# Shaping a nanobody against an mRNA interferase

The target, an mRNA interferase from Oscillospiraceae: MKHILRGQVYLAILTGTGCEQRGKRPVLIIQNNIGNHFSPTTLVAPITSSKKKRNLPVHVPVESNRHYKDSVILCEQIQVMDKSRLRKKLCTLGDDVMEQVDRAVEVSFDLNGGNTNE

The starting nanobody: QVQLVESGGGLVQPGGSLRLSCVASGFTLDFSEVNWFRQAPGKEREFVAGVNLWFGPTYYADSVKGRFTVSRDDAKNTVYLQMNSLKPEDTGVYYCKREDYDNGEVLWGQGTQVTVSS

Co-folded model of the target and the binder:
């Protein structure tokens, strides 16, 4: 069983029917770590290249550094994923990026919607 | 036209070295995975080594660990395979494969022959 943690990025194997595409995609683990420990599934947000940026509050930019290129986390495209579809761990994102992810997920699910006007 | 072109193969004595190049044209090597495969006559194509061009981890088949190194030169749009301490079992046609993380498109080069023989 994989020991996965929120904030880790994995290559995931997309195997599917219907609308799902096949192939390897980078995904960010966003499920809480109690769920990550006890469930055979997790929740992930896909990561895409910065050239697909839409400048939306549900998109979190990951700025390049010496180790990786600019990219975007798509927090409106959250999906469930069986842990068996996770391949290699690529990195762990820092707390500052994960705080932005927290805000983007709140927007995506309208968790503060009764109290905000986007 | 979009393509990958391998070069740098040849005939070398056991214990020798070669550096293979995988040059992309018509597109930029980014946000993708580039893997090297090899195929000996009568055998299936096997994974040798690869690199994630987004975040940079490299990975190697057990048979080549410590002898082969993958590297990249973004300015030349090129991924390299440095092969040291070559053995006769390393003989084969070496291919590079690129899989795009945004759309899943797969592109193969045409291959370059490596022959390790006295």
């Amino acid at each position: 069983m994989k020991h996965i943690l929120r904030g880790q990025v994995y290559l995931a194997i997309l195997t599917g029917t219907g609308c799902e595409q096949r192939g390897k995609r980078p995904v960010l683990i966003i499920q809480n770590n109690i769920g990550n420990h006890f469930s055979p599934t997790t929740l992930v947000a896909p990561i895409t290249s910065s050239k697909k940026k839409r400048n939306l509050p549900v998109h979190v930019p990951v700025e390049s550094n010496r180790h990786y290129k600019d990219s975007v986390i798509l927090c409106e495209q959250i999906q469930v994923m069986d842990k068996s579809r996770l391949r290699k761990k690529l990195c762990t994102l820092g707390d500052d990026v994960m705080e932005q992810v927290d805000r983007a997920v709140e927007v995506s699910f309208d968790l503060n919607g009764g109290n905000t006007n986007e | 036209q979009v393509q990958l072109v391998e070069s740098g193969g040849g005939l070398v004595q056991p214990g020798g070295s070669l550096r293979l190049s995988c040059v992309a044209s018509g597109f930029t090597l980014d946000f993708s995975e580039v893997n090297w495969f090899r195929q000996a006559p009568g055998k299936e194509r096997e994974f040798v080594a690869g690199v994630n061009l987004w975040f940079g981890p490299t990975y190697y088949a057990d048979s080549v660990k410590g002898r082969f190194t993958v590297s990249r030169d973004d300015a030349k749009n090129t991924v390299y395979l440095q092969m040291n301490s070559l053995k006769p079992e390393d003989t084969g046609v070496y291919y590079c494969k690129r899989e795009d993380y945004d759309n899943g498109e797969v592109l193969w080069g045409q291959g370059t022959q490596v022959t390790v023989s006295s």

The site spans target strands carrying Val9, Leu11, Lys24 to Pro26, Ile47 to Ser49, Ser71, Leu90 and Cys91, with loops that include Glu63 to Arg66, Lys69 and Lys88. Nanobody numbering is sequential, and mutated residues always belong to the binder.

All structures and binding effects here are computed, not measured. The starting design, our first running best, cannot be placed on the target with confidence.

## F31V + F55L

Phe31 in CDR1 and Phe55 in CDR2 have no reliable contacts to begin with. Is the F31V + F55L variant a weaker or stronger partner for the target?

Weaker, the prediction suggests. Trading both rings for smaller aliphatic groups leaves the placement uncertain.

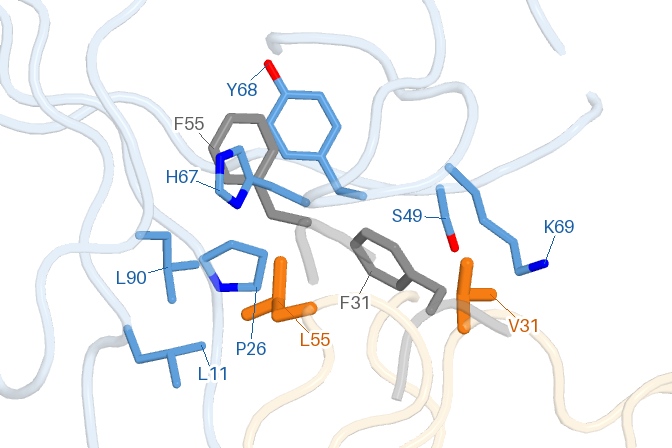
F31V + F55L near target Pro26, Ser49 and Leu90, with old side chains gray, new ones orange and target residues blue. Throughout, dashed lines are the polar contacts of just the one model drawn; the text goes by what most predictions agree on, which may be fewer bonds.

## F31I + P57A

Like Phe31, Pro57 in CDR2 has no established partner. Can F31I + P57A out-bind the running best?

No, it is predicted to fall short. Losing proline may loosen the loop, but no dependable structure supports that guess.

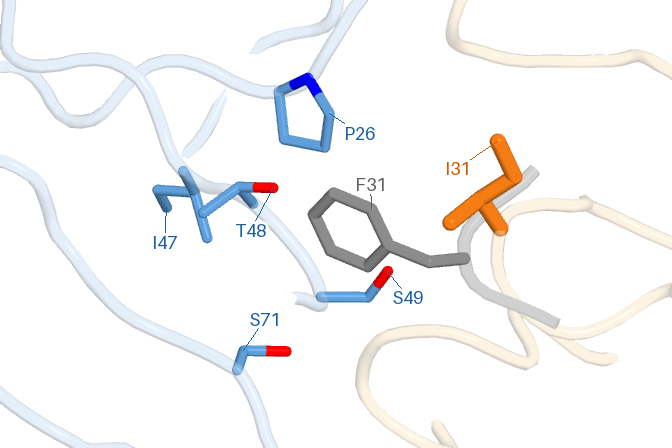
F31I beside target Pro26, Ile47 and Ser49.

## F31H + L53I

Neither Phe31 nor CDR2's Leu53 has known contacts. Does F31H + L53I lose or gain affinity?

It loses predicted affinity. A more polar ring and a rebranched aliphatic side chain still yield no trustworthy complex.

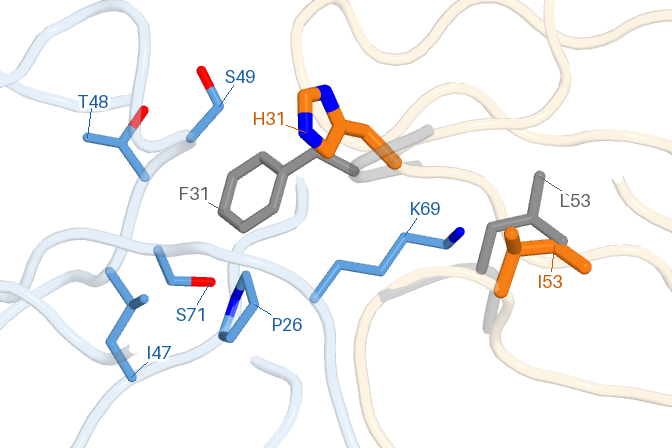
F31H + L53I near target Pro26, Ile47 and Lys69.

## L53R + D102F

Leu53 and CDR3's Asp102 lack defined partners. If only variants that improve binding make the budget, does L53R + D102F qualify?

It doesn't; computed binding goes down. Both mutations make the binder more positive, perhaps a poor match for a site rich in lysine and arginine.

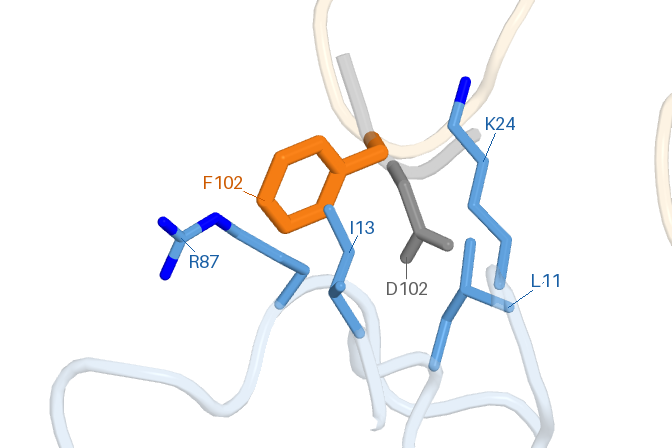
D102F near target Leu11, Lys24 and Arg87, with the old binder overlaid on the new pose.

## F55N

What Phe55 touches remains uncertain. Is F55N a weaker or stronger partner?

Weaker, it appears from the model. The small polar amide brings no credible docking, so the cause stays open.

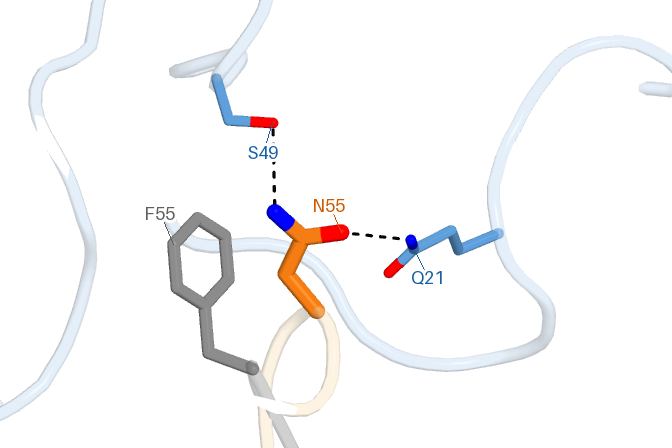
F55N near target Gln21 and Ser49, with the old binder overlaid on the new pose.

## E99Q + D102L

CDR3's acidic Glu99 and Asp102 have no settled contacts. Can E99Q + D102L beat the running best?

No, it falls short in the prediction. No clear complex emerges, and the starting design stays in place.

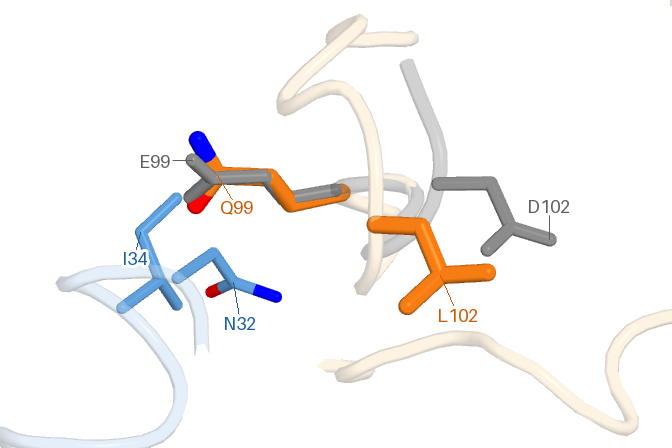
E99Q + D102L near target Asn32 and Ile34, with the old binder overlaid on the new pose.

## N52D + Y59F

Asn52 and Tyr59, both in CDR2, have no assignable partners. Does N52D + Y59F lose or gain affinity?

It gains a great deal of predicted affinity and becomes the running best. The nanobody now docks convincingly, with Asp52 against target Leu90 and Phe59 against target Lys88. Added negative charge may suit this basic surface, and phenylalanine can lie along a lysine's hydrocarbon stem, but neither mutation can be credited alone.

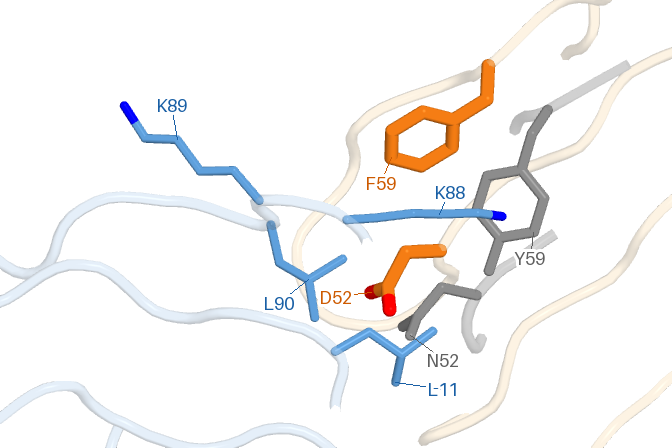
N52D + Y59F beside target Leu11, Lys88 and Leu90.

## P57Y + D102Y

Pro57 rests on target Leu90, while Asp102 hydrogen-bonds to target Thr48 and Ser49 and, through its backbone, to Arg25. Does P57Y + D102Y qualify as an improvement?

It doesn't; predicted binding drops sharply and the docking becomes unreliable. Tyrosine probably cannot reproduce aspartate's compact hydrogen-bond network, though losing proline may also matter.

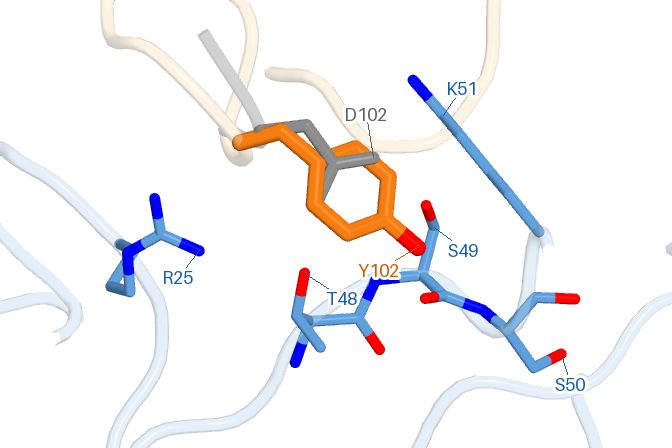
D102Y near target Arg25, Thr48 and Ser49, overlaid on the earlier pose.

## F31L

Phe31 lies against target Pro26, Ile47, Thr48 and Ser49. Is F31L a weaker or stronger partner?

Much weaker, by prediction, with no dependable placement left. Leucine is also hydrophobic, so this lone mutation suggests that the patch needs phenylalanine's size and flat shape.

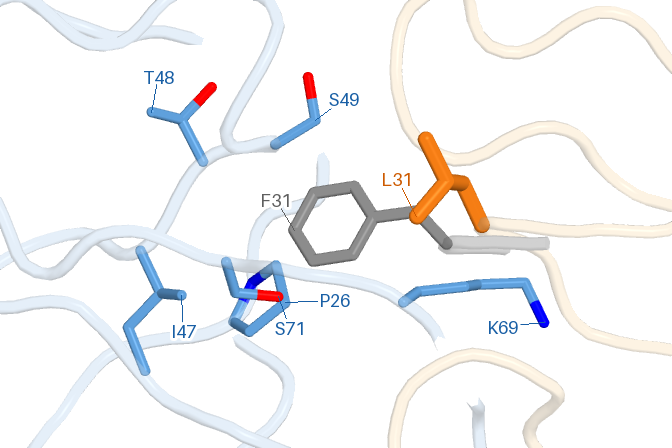
F31L beside target Pro26, Ile47, Thr48 and Ser49.

## D52M + F59D

Asp52 touches target Leu90, and Phe59 touches target Lys88. Can D52M + F59D out-bind the running best?

No, it is expected to fall far short, and its position becomes uncertain. An aspartate near lysine sounds attractive, but may not repay the loss of the ring and of Asp52.

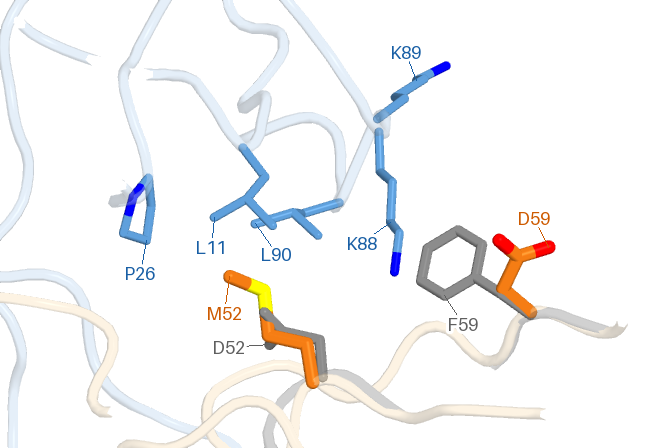
D52M + F59D near target Lys88 and Leu90, overlaid on the earlier pose.

## F55M

Phe55 now nestles against target Val9, Pro26, Leu90 and Cys91. Does F55M lose or gain affinity?

It gains predicted affinity and is carried forward. Met55 contacts target Ser64 and Cys91, and its backbone hydrogen-bonds to Asn65. Binder Trp54 leaves target Lys69 and picks up Val9, Pro26 and Ile47. Flexible methionine seems to cede this hydrophobic patch to the larger ring. Size alone may not explain it, since asparagine here did not help the starting design.

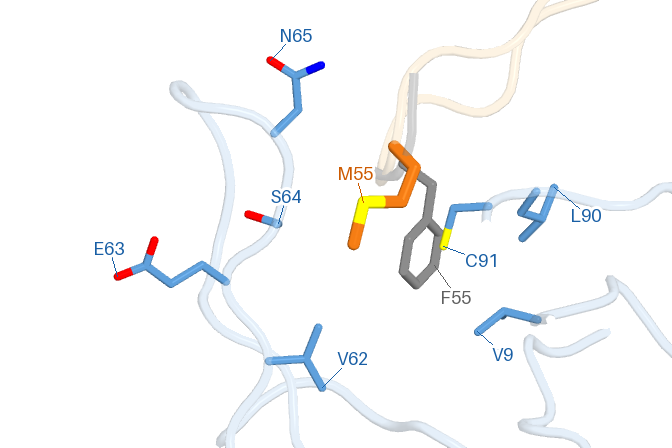
F55M among target Val9, Ser64, Asn65 and Cys91.

## L53Y + W54Y

Leu53 has no consistent partner. Trp54 covers target Val9, Pro26, Ile47, Ser64, Ser71 and Leu90, hydrogen-bonding to Ser71 and, backbone to backbone, to Asn65. Does L53Y + W54Y earn a place in the budget?

It doesn't; modelled binding falls steeply and no reliable complex remains. Tyrosine probably cannot fill tryptophan's footprint, although Tyr53 could share the blame.

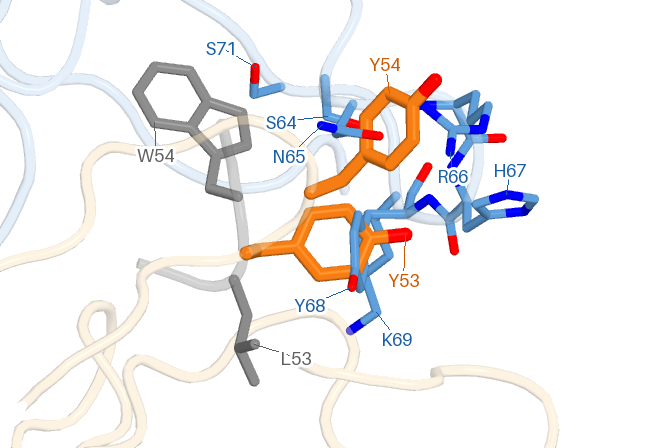
L53Y + W54Y near target Ser64, Asn65 and Ser71, overlaid on the earlier pose.

## E33M + E99D

CDR1's Glu33 forms salt bridges with target Lys24 and Lys88, and Glu99 forms one with Lys24. Is E33M + E99D a weaker or stronger partner?

Stronger, the model indicates, making it the running best. Met33 only grazes target Leu11 and Leu90, and Asp99 hardly reaches Lys24. Binder Trp54 adds target Cys91, while binder Lys97 ends up near the like-charged Lys24. These contacts do not readily explain the gain, though exposed salt bridges often contribute little.

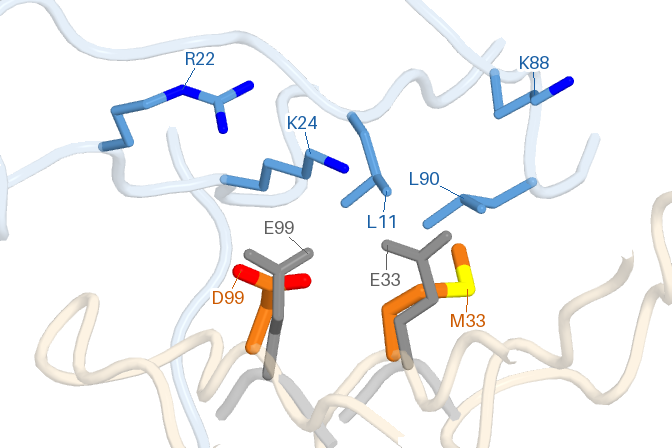
E33M + E99D near target Leu11, Lys24, Lys88 and Leu90.

## F31L + F59V

Phe31 still covers target Pro26 and Ile47 to Ser49, and Phe59 leans on target Lys88. Can F31L + F59V out-bind the running best?

No, it is predicted to fall far behind, without a credible placement. F31L was very costly alone earlier, so valine's share is unknown.

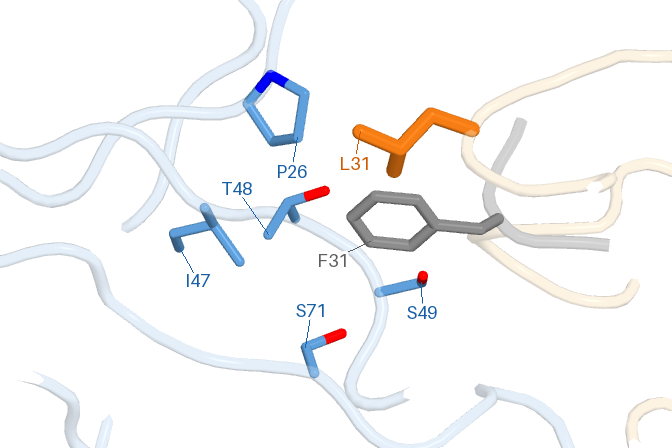
F31L beside target Pro26, Ile47 and Ser49.

## D100R

CDR3's Asp100 only brushes target Lys24. Does D100R lose or gain affinity?

It loses much of its predicted affinity, along with any secure docking. So light a contact hardly explains this; reversing the charge near a basic surface plausibly causes repulsion, or the loop may change shape.

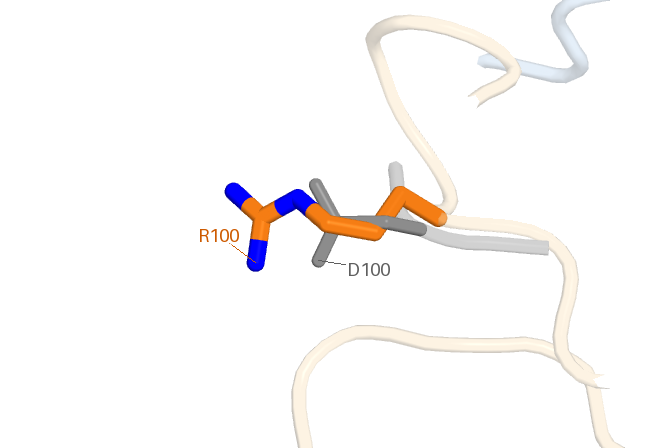
D100R overlaid on the earlier pose, with no target residue close enough to draw.

## F31M + D52W

Phe31 sits on target Pro26 and Ile47 to Ser49, and Asp52 on target Leu90. Does F31M + D52W qualify as an improvement?

It doesn't; expected binding plunges and the placement turns doubtful. Methionine lacks the flat ring and tryptophan may crowd CDR2, so either could be responsible.

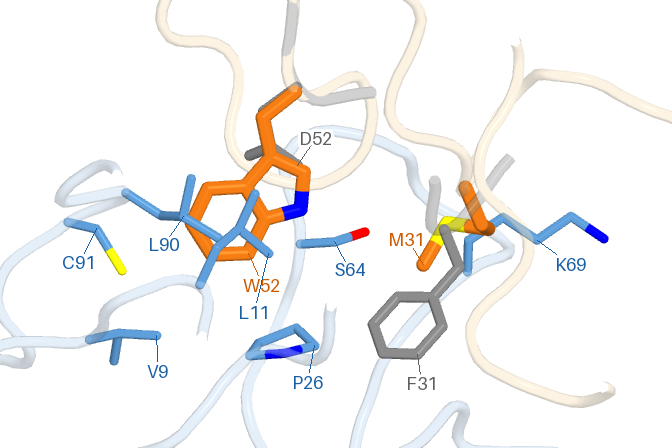
F31M + D52W near target Val9, Pro26 and Leu90, overlaid on the earlier pose.

## Y101L

CDR3's Tyr101 presses against target Leu11 and Pro26, and its backbone hydrogen-bonds to target Arg25. Is Y101L a weaker or stronger partner?

Far weaker, the prediction says, and no longer confidently docked. Leucine keeps the same backbone groups, so the missing aromatic side chain is the likely cause.

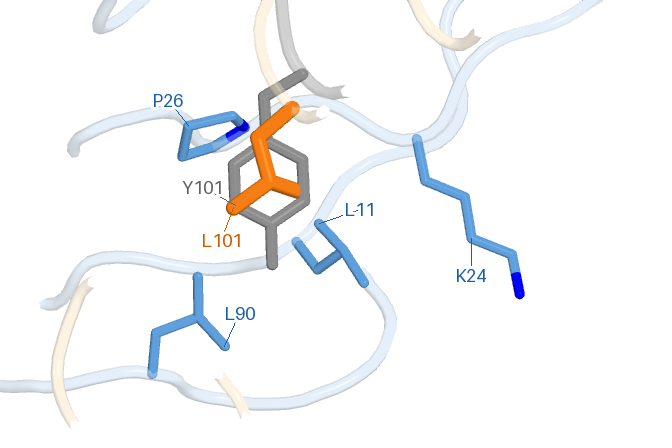
Y101L beside target Leu11, Lys24 and Pro26.

## What the target wants

The best design carries E33M + N52D + F55M + Y59F + E99D. It is predicted to bind far better than the start, with moderate confidence in its interface.

Its sequence: QVQLVESGGGLVQPGGSLRLSCVASGFTLDFSMVNWFRQAPGKEREFVAGVDLWMGPTFYADSVKGRFTVSRDDAKNTVYLQMNSLKPEDTGVYYCKRDDYDNGEVLWGQGTQVTVSS

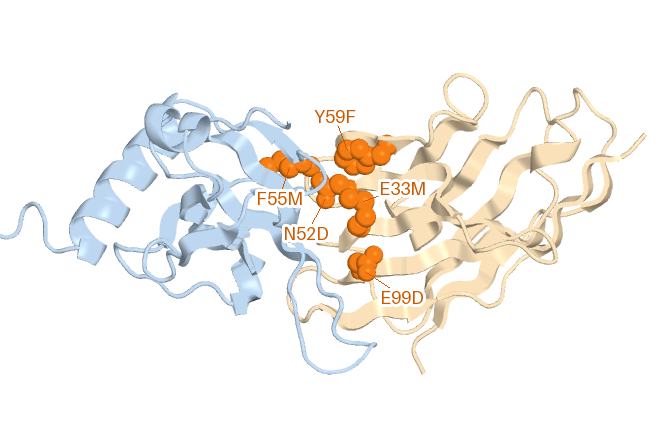
The final complex, with the target pale blue, the binder pale orange and side chains that differ from the start as orange spheres.

The predictions favor three binder aromatics around target Pro26: Phe31 toward Ile47 to Ser49, Trp54 across Val9, Ile47 and Leu90, and Tyr101 toward Leu11. Flexible Met55 suits the place beside Trp54. Around this core, they favor binder Asp52 and Pro57 against target Leu90, Phe59 against Lys88, and Asp102 hydrogen-bonding to Thr48 and Ser49, though these were changed only in pairs. Binder Asp30 also forms a salt bridge with target Lys69, which no variant tests.

They argue against leucine at binder positions 31 or 101, arginine at 100 and, less directly, a smaller ring at 54 or bulky replacements for Asp52 and Asp102. Not every salt bridge needs saving: predicted binding improves when those of Glu33 and Glu99 are given up together.